The binder covers a patch of β-strands, along with a neighbouring loop, on an MpsC domain-containing protein from Bacillales, annotated as part of a Na+-translocating membrane potential-generating system. This surface mixes aromatic and aliphatic side chains with serines and charged groups.

Target sequence: MEKSIQSELSSYIGRLFRDNFGKGPASVYVSIKADYVVIHLRDFLAPMERVLVSKHQNLMVEETRDLLMEELLPDIKATLRVRLDTEIDELYYDWSLSNRSGIILARINANELKEEDDYPEKDNVHEPFAE

The starting design is a 68-residue helical minibinder: HRRFRRYISRRIRRAAERLRRASNREELEAVLDEAEMIAIDYYVGGGYDDGIRDALLSLLFSTPEALE

Here is the predicted structure of the unmutated complex.
């Protein structure tokens, strides 16, 4: 069970990155916790990005990754919702170009705030777009 | 912010030390779990320090390799 879902997500992220950045990470590791999915990305820099980093253009690479990542977020969120049968409350991502590592962190349990038998749904954290 | 950054930095250093001393799979898995919890706390808390980001992602990068 765990292997098939985490393996599917790892493969999906790898393909997504390869198709959109020209190269996928050397490895993708997915950890699923009660309220979060943590996706570890190793060695994700494409050849063009490595050249830019070697010329001290780290900010340009980061800004480009952020911009393109924003275009991919809807697909990532949709895939996580379907595969994990859950809501995605928030999603964070970050890059360390010096370490060639990245992270995608998704909060997947927005419903935990309620349903202890306490009361019906209220207006506390009611509907930010989950996406 | 200074207190939060110090707290996060200390946890990262402790986890890195545990990683260096880890001698079996169970210890490595515990370090990975802690590193992931640190990441959650950091990003939920705003995620606004390049030095902490680099150290945290370096720790995460080092830990999963030992489990595969």
């Amino acid at each position: 069970m765990e292997k098939s879902i985490q393996s599917e997500l790892s493969s999906y992220i790898g393909r997504l990155f390869r198709d959109n950045f020209g190269k996928g990470p050397a490895s993708v590791y997915v950890s699923i916790k009660a309220d979060y999915v943590v996706i570890h990305l190793r060695d994700f820099l494409a050849p063009m990005e490595r050249v830019l980093v070697s010329k001290h253009q780290n900010l340009m690479v980061e800004e480009t990754r952020d911009l393109l990542m924003e275009e991919l977020l809807p697909d990532i969120k949709a895939t996580l919702r379907v595969r994990l049968d859950t809501e995605i409350d928030e999603l964070y991502y970050d890059w360390s170009l010096s370490n060639r590592s990245g992270i995608i962190l998704a909060r997947i349990n927005a419903n935990e705030l309620k349903e202890e038998d306490d009361y019906p749904e209220k207006d506390n954290v009611h509907e930010p777009f989950a996406e | 912010h200074r207190r939060f950054r110090r707290y996060i930095s200390r946890r990262i250093r402790r986890a890195a030390e545990r990683l260096r001393r880890a001698s079996n799979r169970e210890e490595l898995e515990a370090v990975l779990d802690e590193a992931e919890m640190i990441a959650i706390d950091y990003y939920v808390g705003g995620g606004y320090d390049d030095g902490i980001r680099d150290a945290l992602l370096s720790l995460l990068f080092s830990t999963p390799e030992a489990l595969e």

All structures and effects on binding described here are computed, not measured in a laboratory. Each mutant is compared with the parent sequence, meaning the best design so far, and changed positions are always the binder's.

## Mutant 1

What does F to D at position 61, in helix 3, do?

Prediction: Predicted binding is essentially unchanged, so the parent sequence stays. The phenylalanine lies against target R42 and S101. Aspartate still touches R42 and hydrogen-bonds to S101, so the ring seems dispensable.

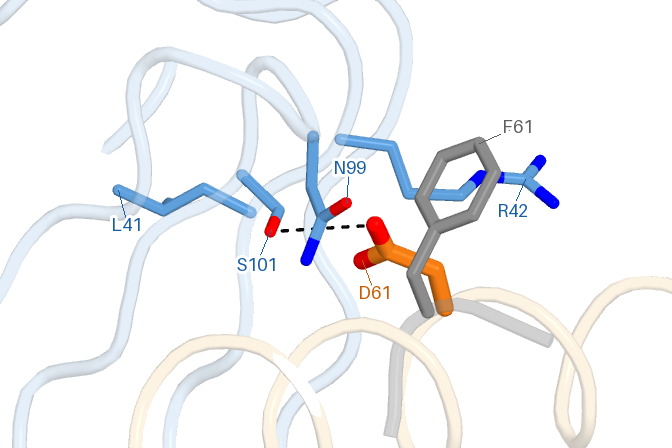
F to D at position 61 near target R42 and S101, with the old side chain gray, the new one orange and target residues blue. Only one of the repeated predictions is pictured each time, with dashes for its possible hydrogen bonds; the discussion ignores those that don't recur across predictions.

## Mutant 2

What follows from Y to R at position 43, in helix 2, with R to H at position 53, in helix 3?

Prediction: Predicted affinity falls sharply, and both changes are dropped. In the parent sequence, binder Y43 rests on target Y92, D94, I103 and L105 and hydrogen-bonds to D94. Binder R53 pairs with target E62 and bonds to the W95 backbone. The mutant cannot be placed reliably on the target, and either change could be responsible.

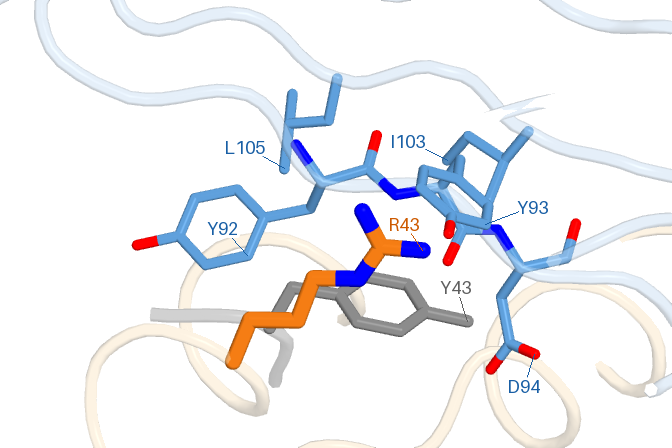
Y to R at position 43, laid onto the earlier design's pose, near target Y92, D94, I103 and L105.

## Mutant 3

How does R to A at position 3, in helix 1, fare alongside P to Y at position 64, in helix 3?

Prediction: The mutant scores far above the parent sequence and replaces it. Position 3 has no lasting target contact either way. Tyrosine keeps the proline's packing on target Y29 and H40 and adds a hydrogen bond to S31, while binder E68 gains one to Y29. Removing proline may also steady the helix, though neither change is tested alone.

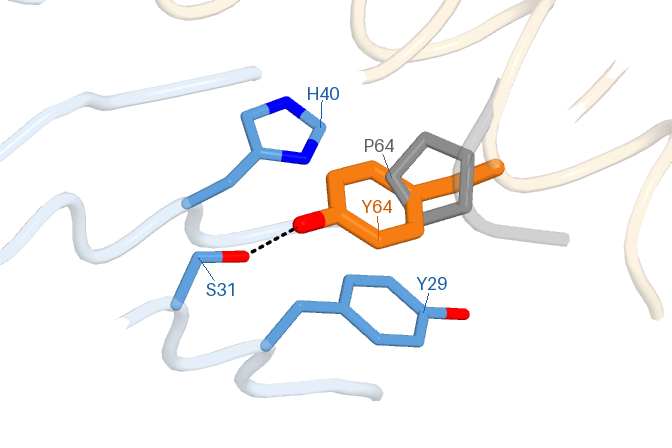
P to Y at position 64 with target Y29, S31 and H40.

## Mutant 4

What about D to E at position 54, in helix 3, with E to N at position 68, the last residue?

Prediction: Predicted affinity is much lower, and the pair is discarded. Binder D54 hydrogen-bonds to target S96 and, through backbone, to N99. Glutamate keeps these bonds and reaches S98 too, while binder N68 all but loses target Y29. That loss or strain from the longer glutamate could outweigh the added bonds.

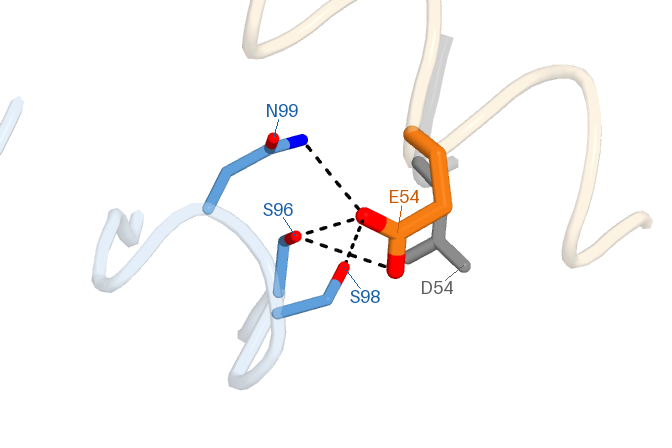
D to E at position 54 with target S96, S98 and N99.

## Mutant 5

What happens with D to S at position 54 alone?

Prediction: The change is predicted to be severely damaging and is not kept. Serine bonds to target N99 but loses S96, and binder Y64 loses its bond to target S31. New salt bridges from binder R53 do not compensate, suggesting that the aspartate helps seat helix 3.

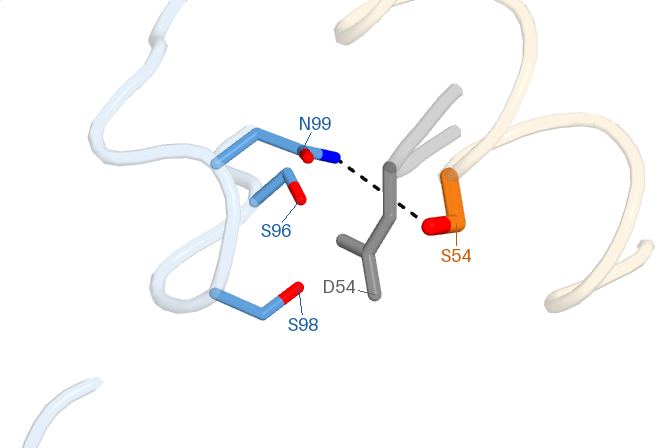
D to S at position 54 beside target S96, S98 and N99.

## Mutant 6

What comes of Y to R at position 7, in helix 1, and L to M at position 57, in helix 3?

Prediction: Predicted affinity rises, and both changes enter the parent sequence. Position 7 stays off the interface. Methionine retains the leucine's contacts with target S96, S101 and I103 and adds D94, N99 and G102. Its flexible chain may fit this surface more closely, although position 7 could contribute indirectly.

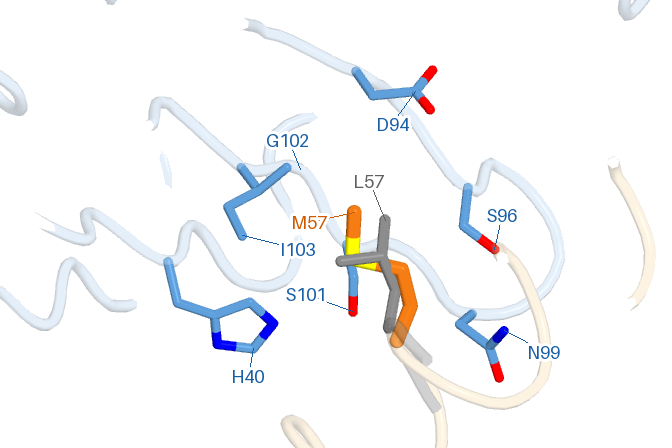
L to M at position 57 among target D94, S96, N99, S101, G102 and I103.

## Mutant 7

How does L to N at position 60, in helix 3, compare?

Prediction: Predicted binding is reduced, so leucine stays. Both side chains touch target H40, and the contacts alone do not explain the drop. A nonpolar group probably suits the histidine ring better than an amide does.

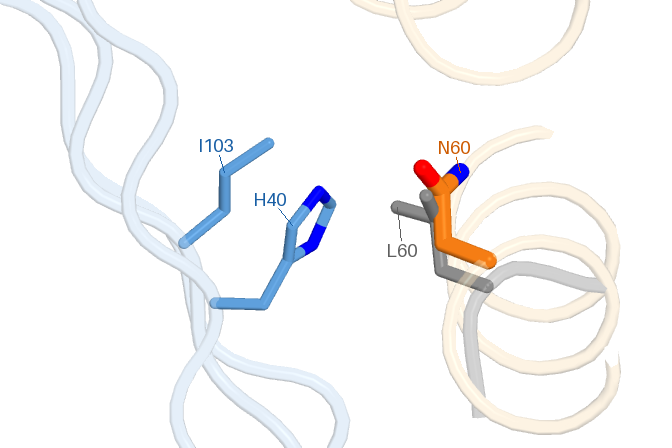
L to N at position 60 near target H40 and I103.

## Mutant 8

What is the effect of V to W at position 44, in helix 2, with S to Q at position 58, in helix 3?

Prediction: This mutant scores below the parent sequence and is set aside. Valine touches target Y36 and Y92. Tryptophan also reaches L105 and R107 and hydrogen-bonds to E90, but binder I40 loses target L105, hinting at crowding. Position 58 only grazes target N99 in either form.

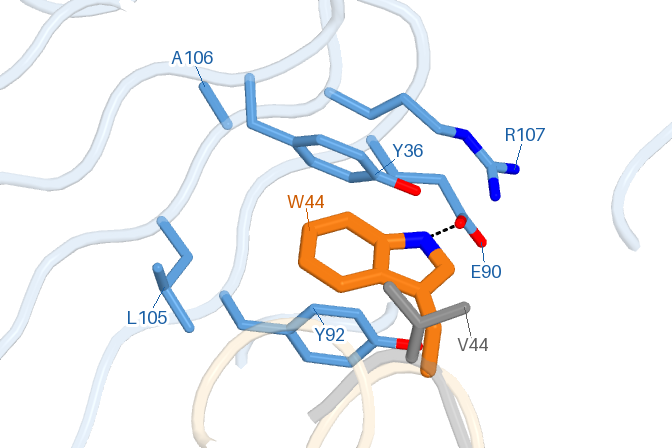
V to W at position 44 with target Y36, E90, Y92, L105 and R107.

## Mutant 9

What does L to E at position 60 do?

Prediction: Predicted affinity falls steeply, and leucine again remains. Glutamate keeps the packing on target H40 and adds a hydrogen bond to it. As with asparagine, shielding a polar group from water here probably carries a cost, and a larger one for a charge.

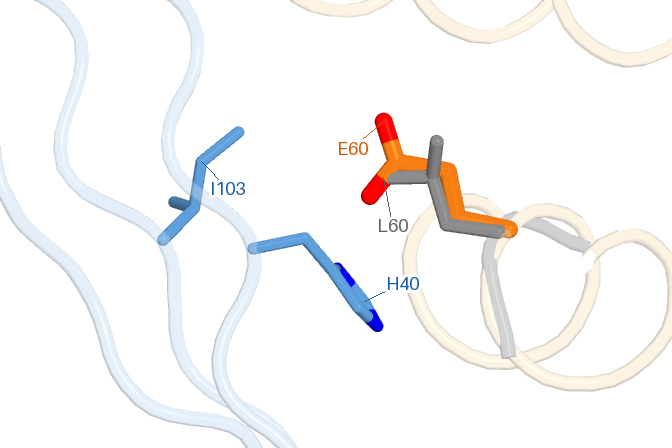
L to E at position 60 beside target H40 and I103.

## Mutant 10

How do E to S at position 36, in helix 2, and D to N at position 54 fare together?

Prediction: Predicted affinity is lower, and neither is retained. Binder E36 hydrogen-bonds to target S31, forms a salt bridge with K33 and touches V38, all of which the short serine scarcely reaches. Binder N54 keeps the aspartate's bonds but lacks its charge. Either loss may matter.

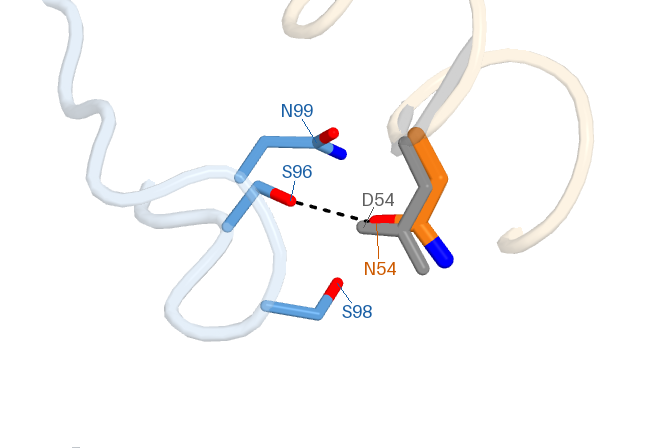
D to N at position 54 with target S96, S98 and N99.

## Mutant 11

What about D to W at position 33 with M to D at position 37, both in helix 2?

Prediction: The pair is predicted to be tolerated, without displacing the parent sequence. Binder W33 packs against target K33, and the salt bridge to that lysine passes to binder D37, where methionine only made packing contact. The positions roughly trade roles, which may explain the even result.

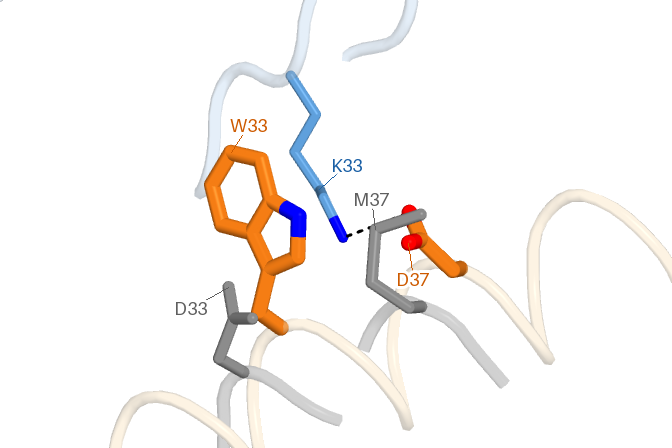
D to W at position 33 and M to D at position 37 around target K33.

## Mutant 12

What does F to D at position 61 do in the present parent sequence?

Prediction: This time predicted binding is improved, and the change is carried forward. Phenylalanine only rests on target R42, whereas aspartate forms a salt bridge with it and hydrogen-bonds to H40 and S101. The R42 bridge and H40 bond are absent in mutant 1, so the intervening changes may position the carboxylate better.

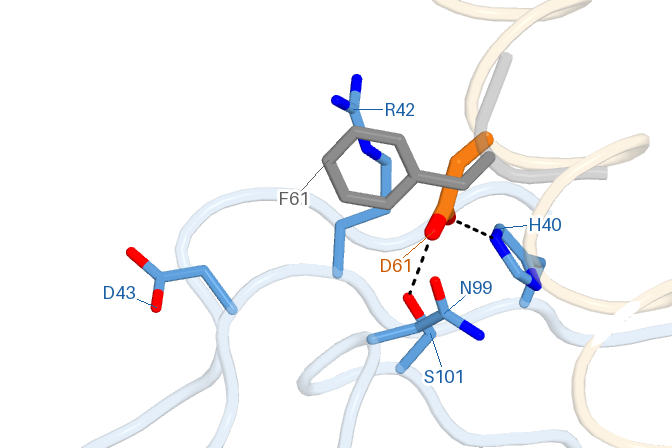
F to D at position 61 with target H40, R42 and S101.

## Mutant 13

What results from I to M at position 8, in helix 1, plus E to Q at position 36?

Prediction: Predicted affinity holds about level, and the parent sequence stands. Position 8 makes no regular target contact. Glutamine gives up the salt bridge to target K33 and the contact with V38, but still touches K33 and bonds to S31, which may suffice.

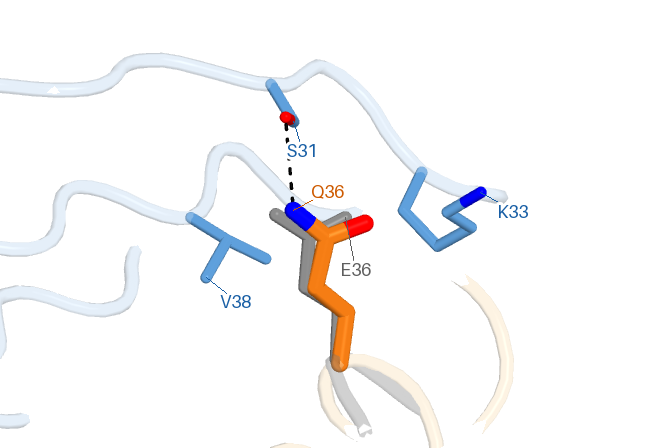
E to Q at position 36 near target S31, K33 and V38.

## Mutant 14

What follows from D to A at position 54 with D to F at position 61?

Prediction: The mutant scores far below the parent sequence and is rejected. Alanine loses the bonds to target S96 and N99, while phenylalanine loses those to H40 and S101 and the R42 salt bridge. Mutants 5 and 12 suggest that both changes contribute.

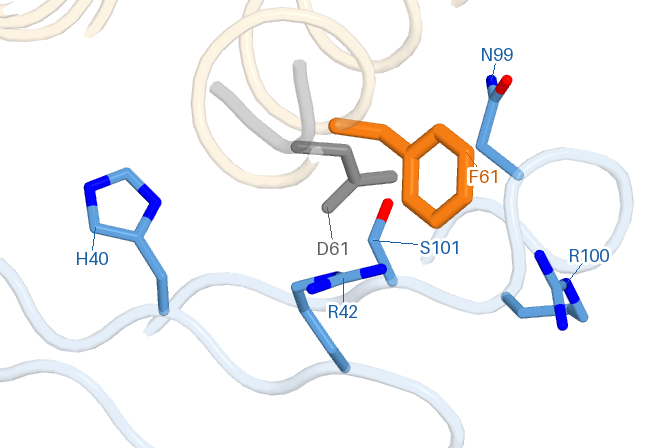
D to F at position 61 beside target H40, R42 and S101.

## Mutant 15

How does E to A at position 17, in helix 1, with D to S at position 33 compare?

Prediction: Predicted binding is about the same, so neither is adopted. Position 17 has no persistent target contact. Serine replaces the salt bridge to target K33 with a hydrogen bond, suggesting that charge is optional at binder position 33.

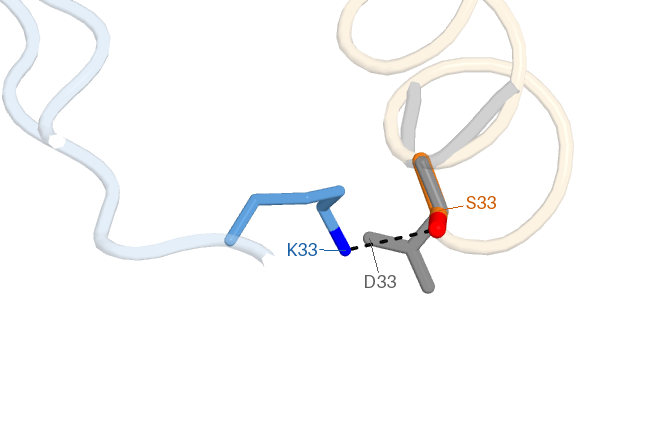
D to S at position 33 with target K33.

## Mutant 16

What does E to Q at position 36 do by itself?

Prediction: The change is predicted to be tolerated but brings no clear gain, so glutamate stays. Glutamine again bonds to target S31 and lies against K33. Reach and hydrogen bonding appear to matter more here than charge.

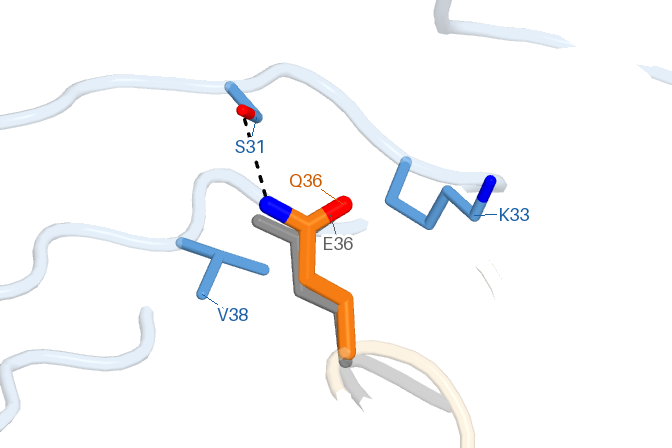
E to Q at position 36 with target S31, K33 and V38.

## Mutant 17

What comes of R to Q at position 53 with Y to F at position 64?

Prediction: Predicted affinity is far lower, and both are discarded. Glutamine keeps the arginine's contacts with target D94, S96 and the W95 backbone, but lacks a positive charge near the acidic D94. Phenylalanine still packs on target Y29 and H40 and also touches R42, yet has no hydroxyl for S31. Their separate effects are unknown.

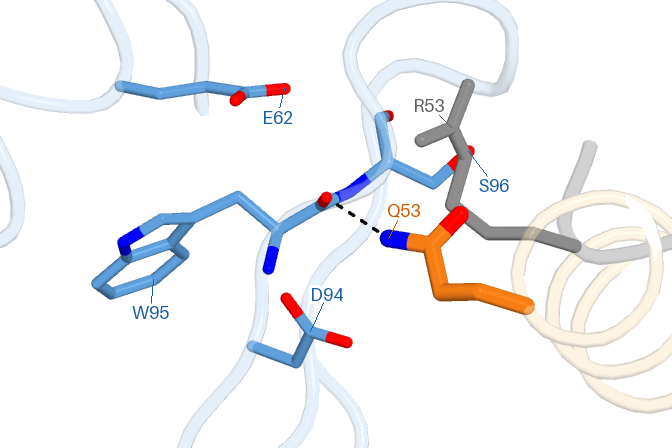
R to Q at position 53 near target E62, D94, W95 and S96.

## What the target favors

The best design is mutant 12, which scores far above the start in predicted binding. It carries R to A at position 3, Y to R at position 7, L to M at position 57, F to D at position 61 and P to Y at position 64.

Final sequence: HRAFRRRISRRIRRAAERLRRASNREELEAVLDEAEMIAIDYYVGGGYDDGIRDALMSLLDSTYEALE

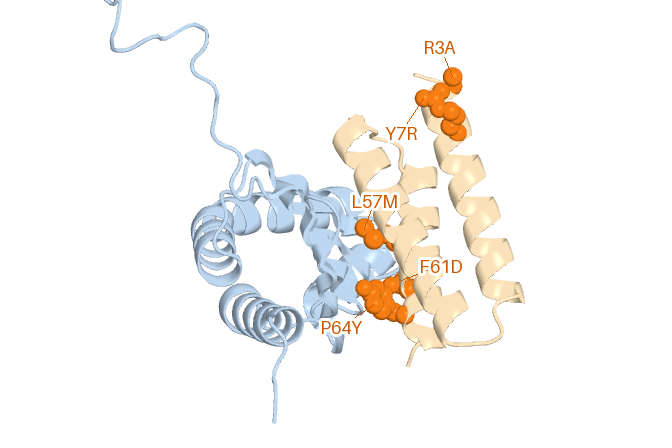
The final complex, with the target pale blue, the binder pale orange and side chains that differ from the start as orange spheres.

On helix 3, the predictions favor aspartate at 54 for the target's S96–N99 loop, nonpolar leucine at 60 against target H40, and aspartate at 61 facing target R42. They also favor arginine at 53, flexible methionine at 57 and tyrosine at 64, though these are only tested in paired changes.

On helix 2, binder I40, Y43 and V44 cover the hydrophobic patch around target Y36, Y92 and L105. Position 36 accepts glutamate or glutamine for bonding to target S31, and position 33 is permissive.

The predictions argue against replacing binder D54, putting polar residues at 60 and, less certainly, adding bulk at 44 or losing the tyrosine at 43. Extra hydrogen bonds alone do not ensure higher predicted affinity on this surface.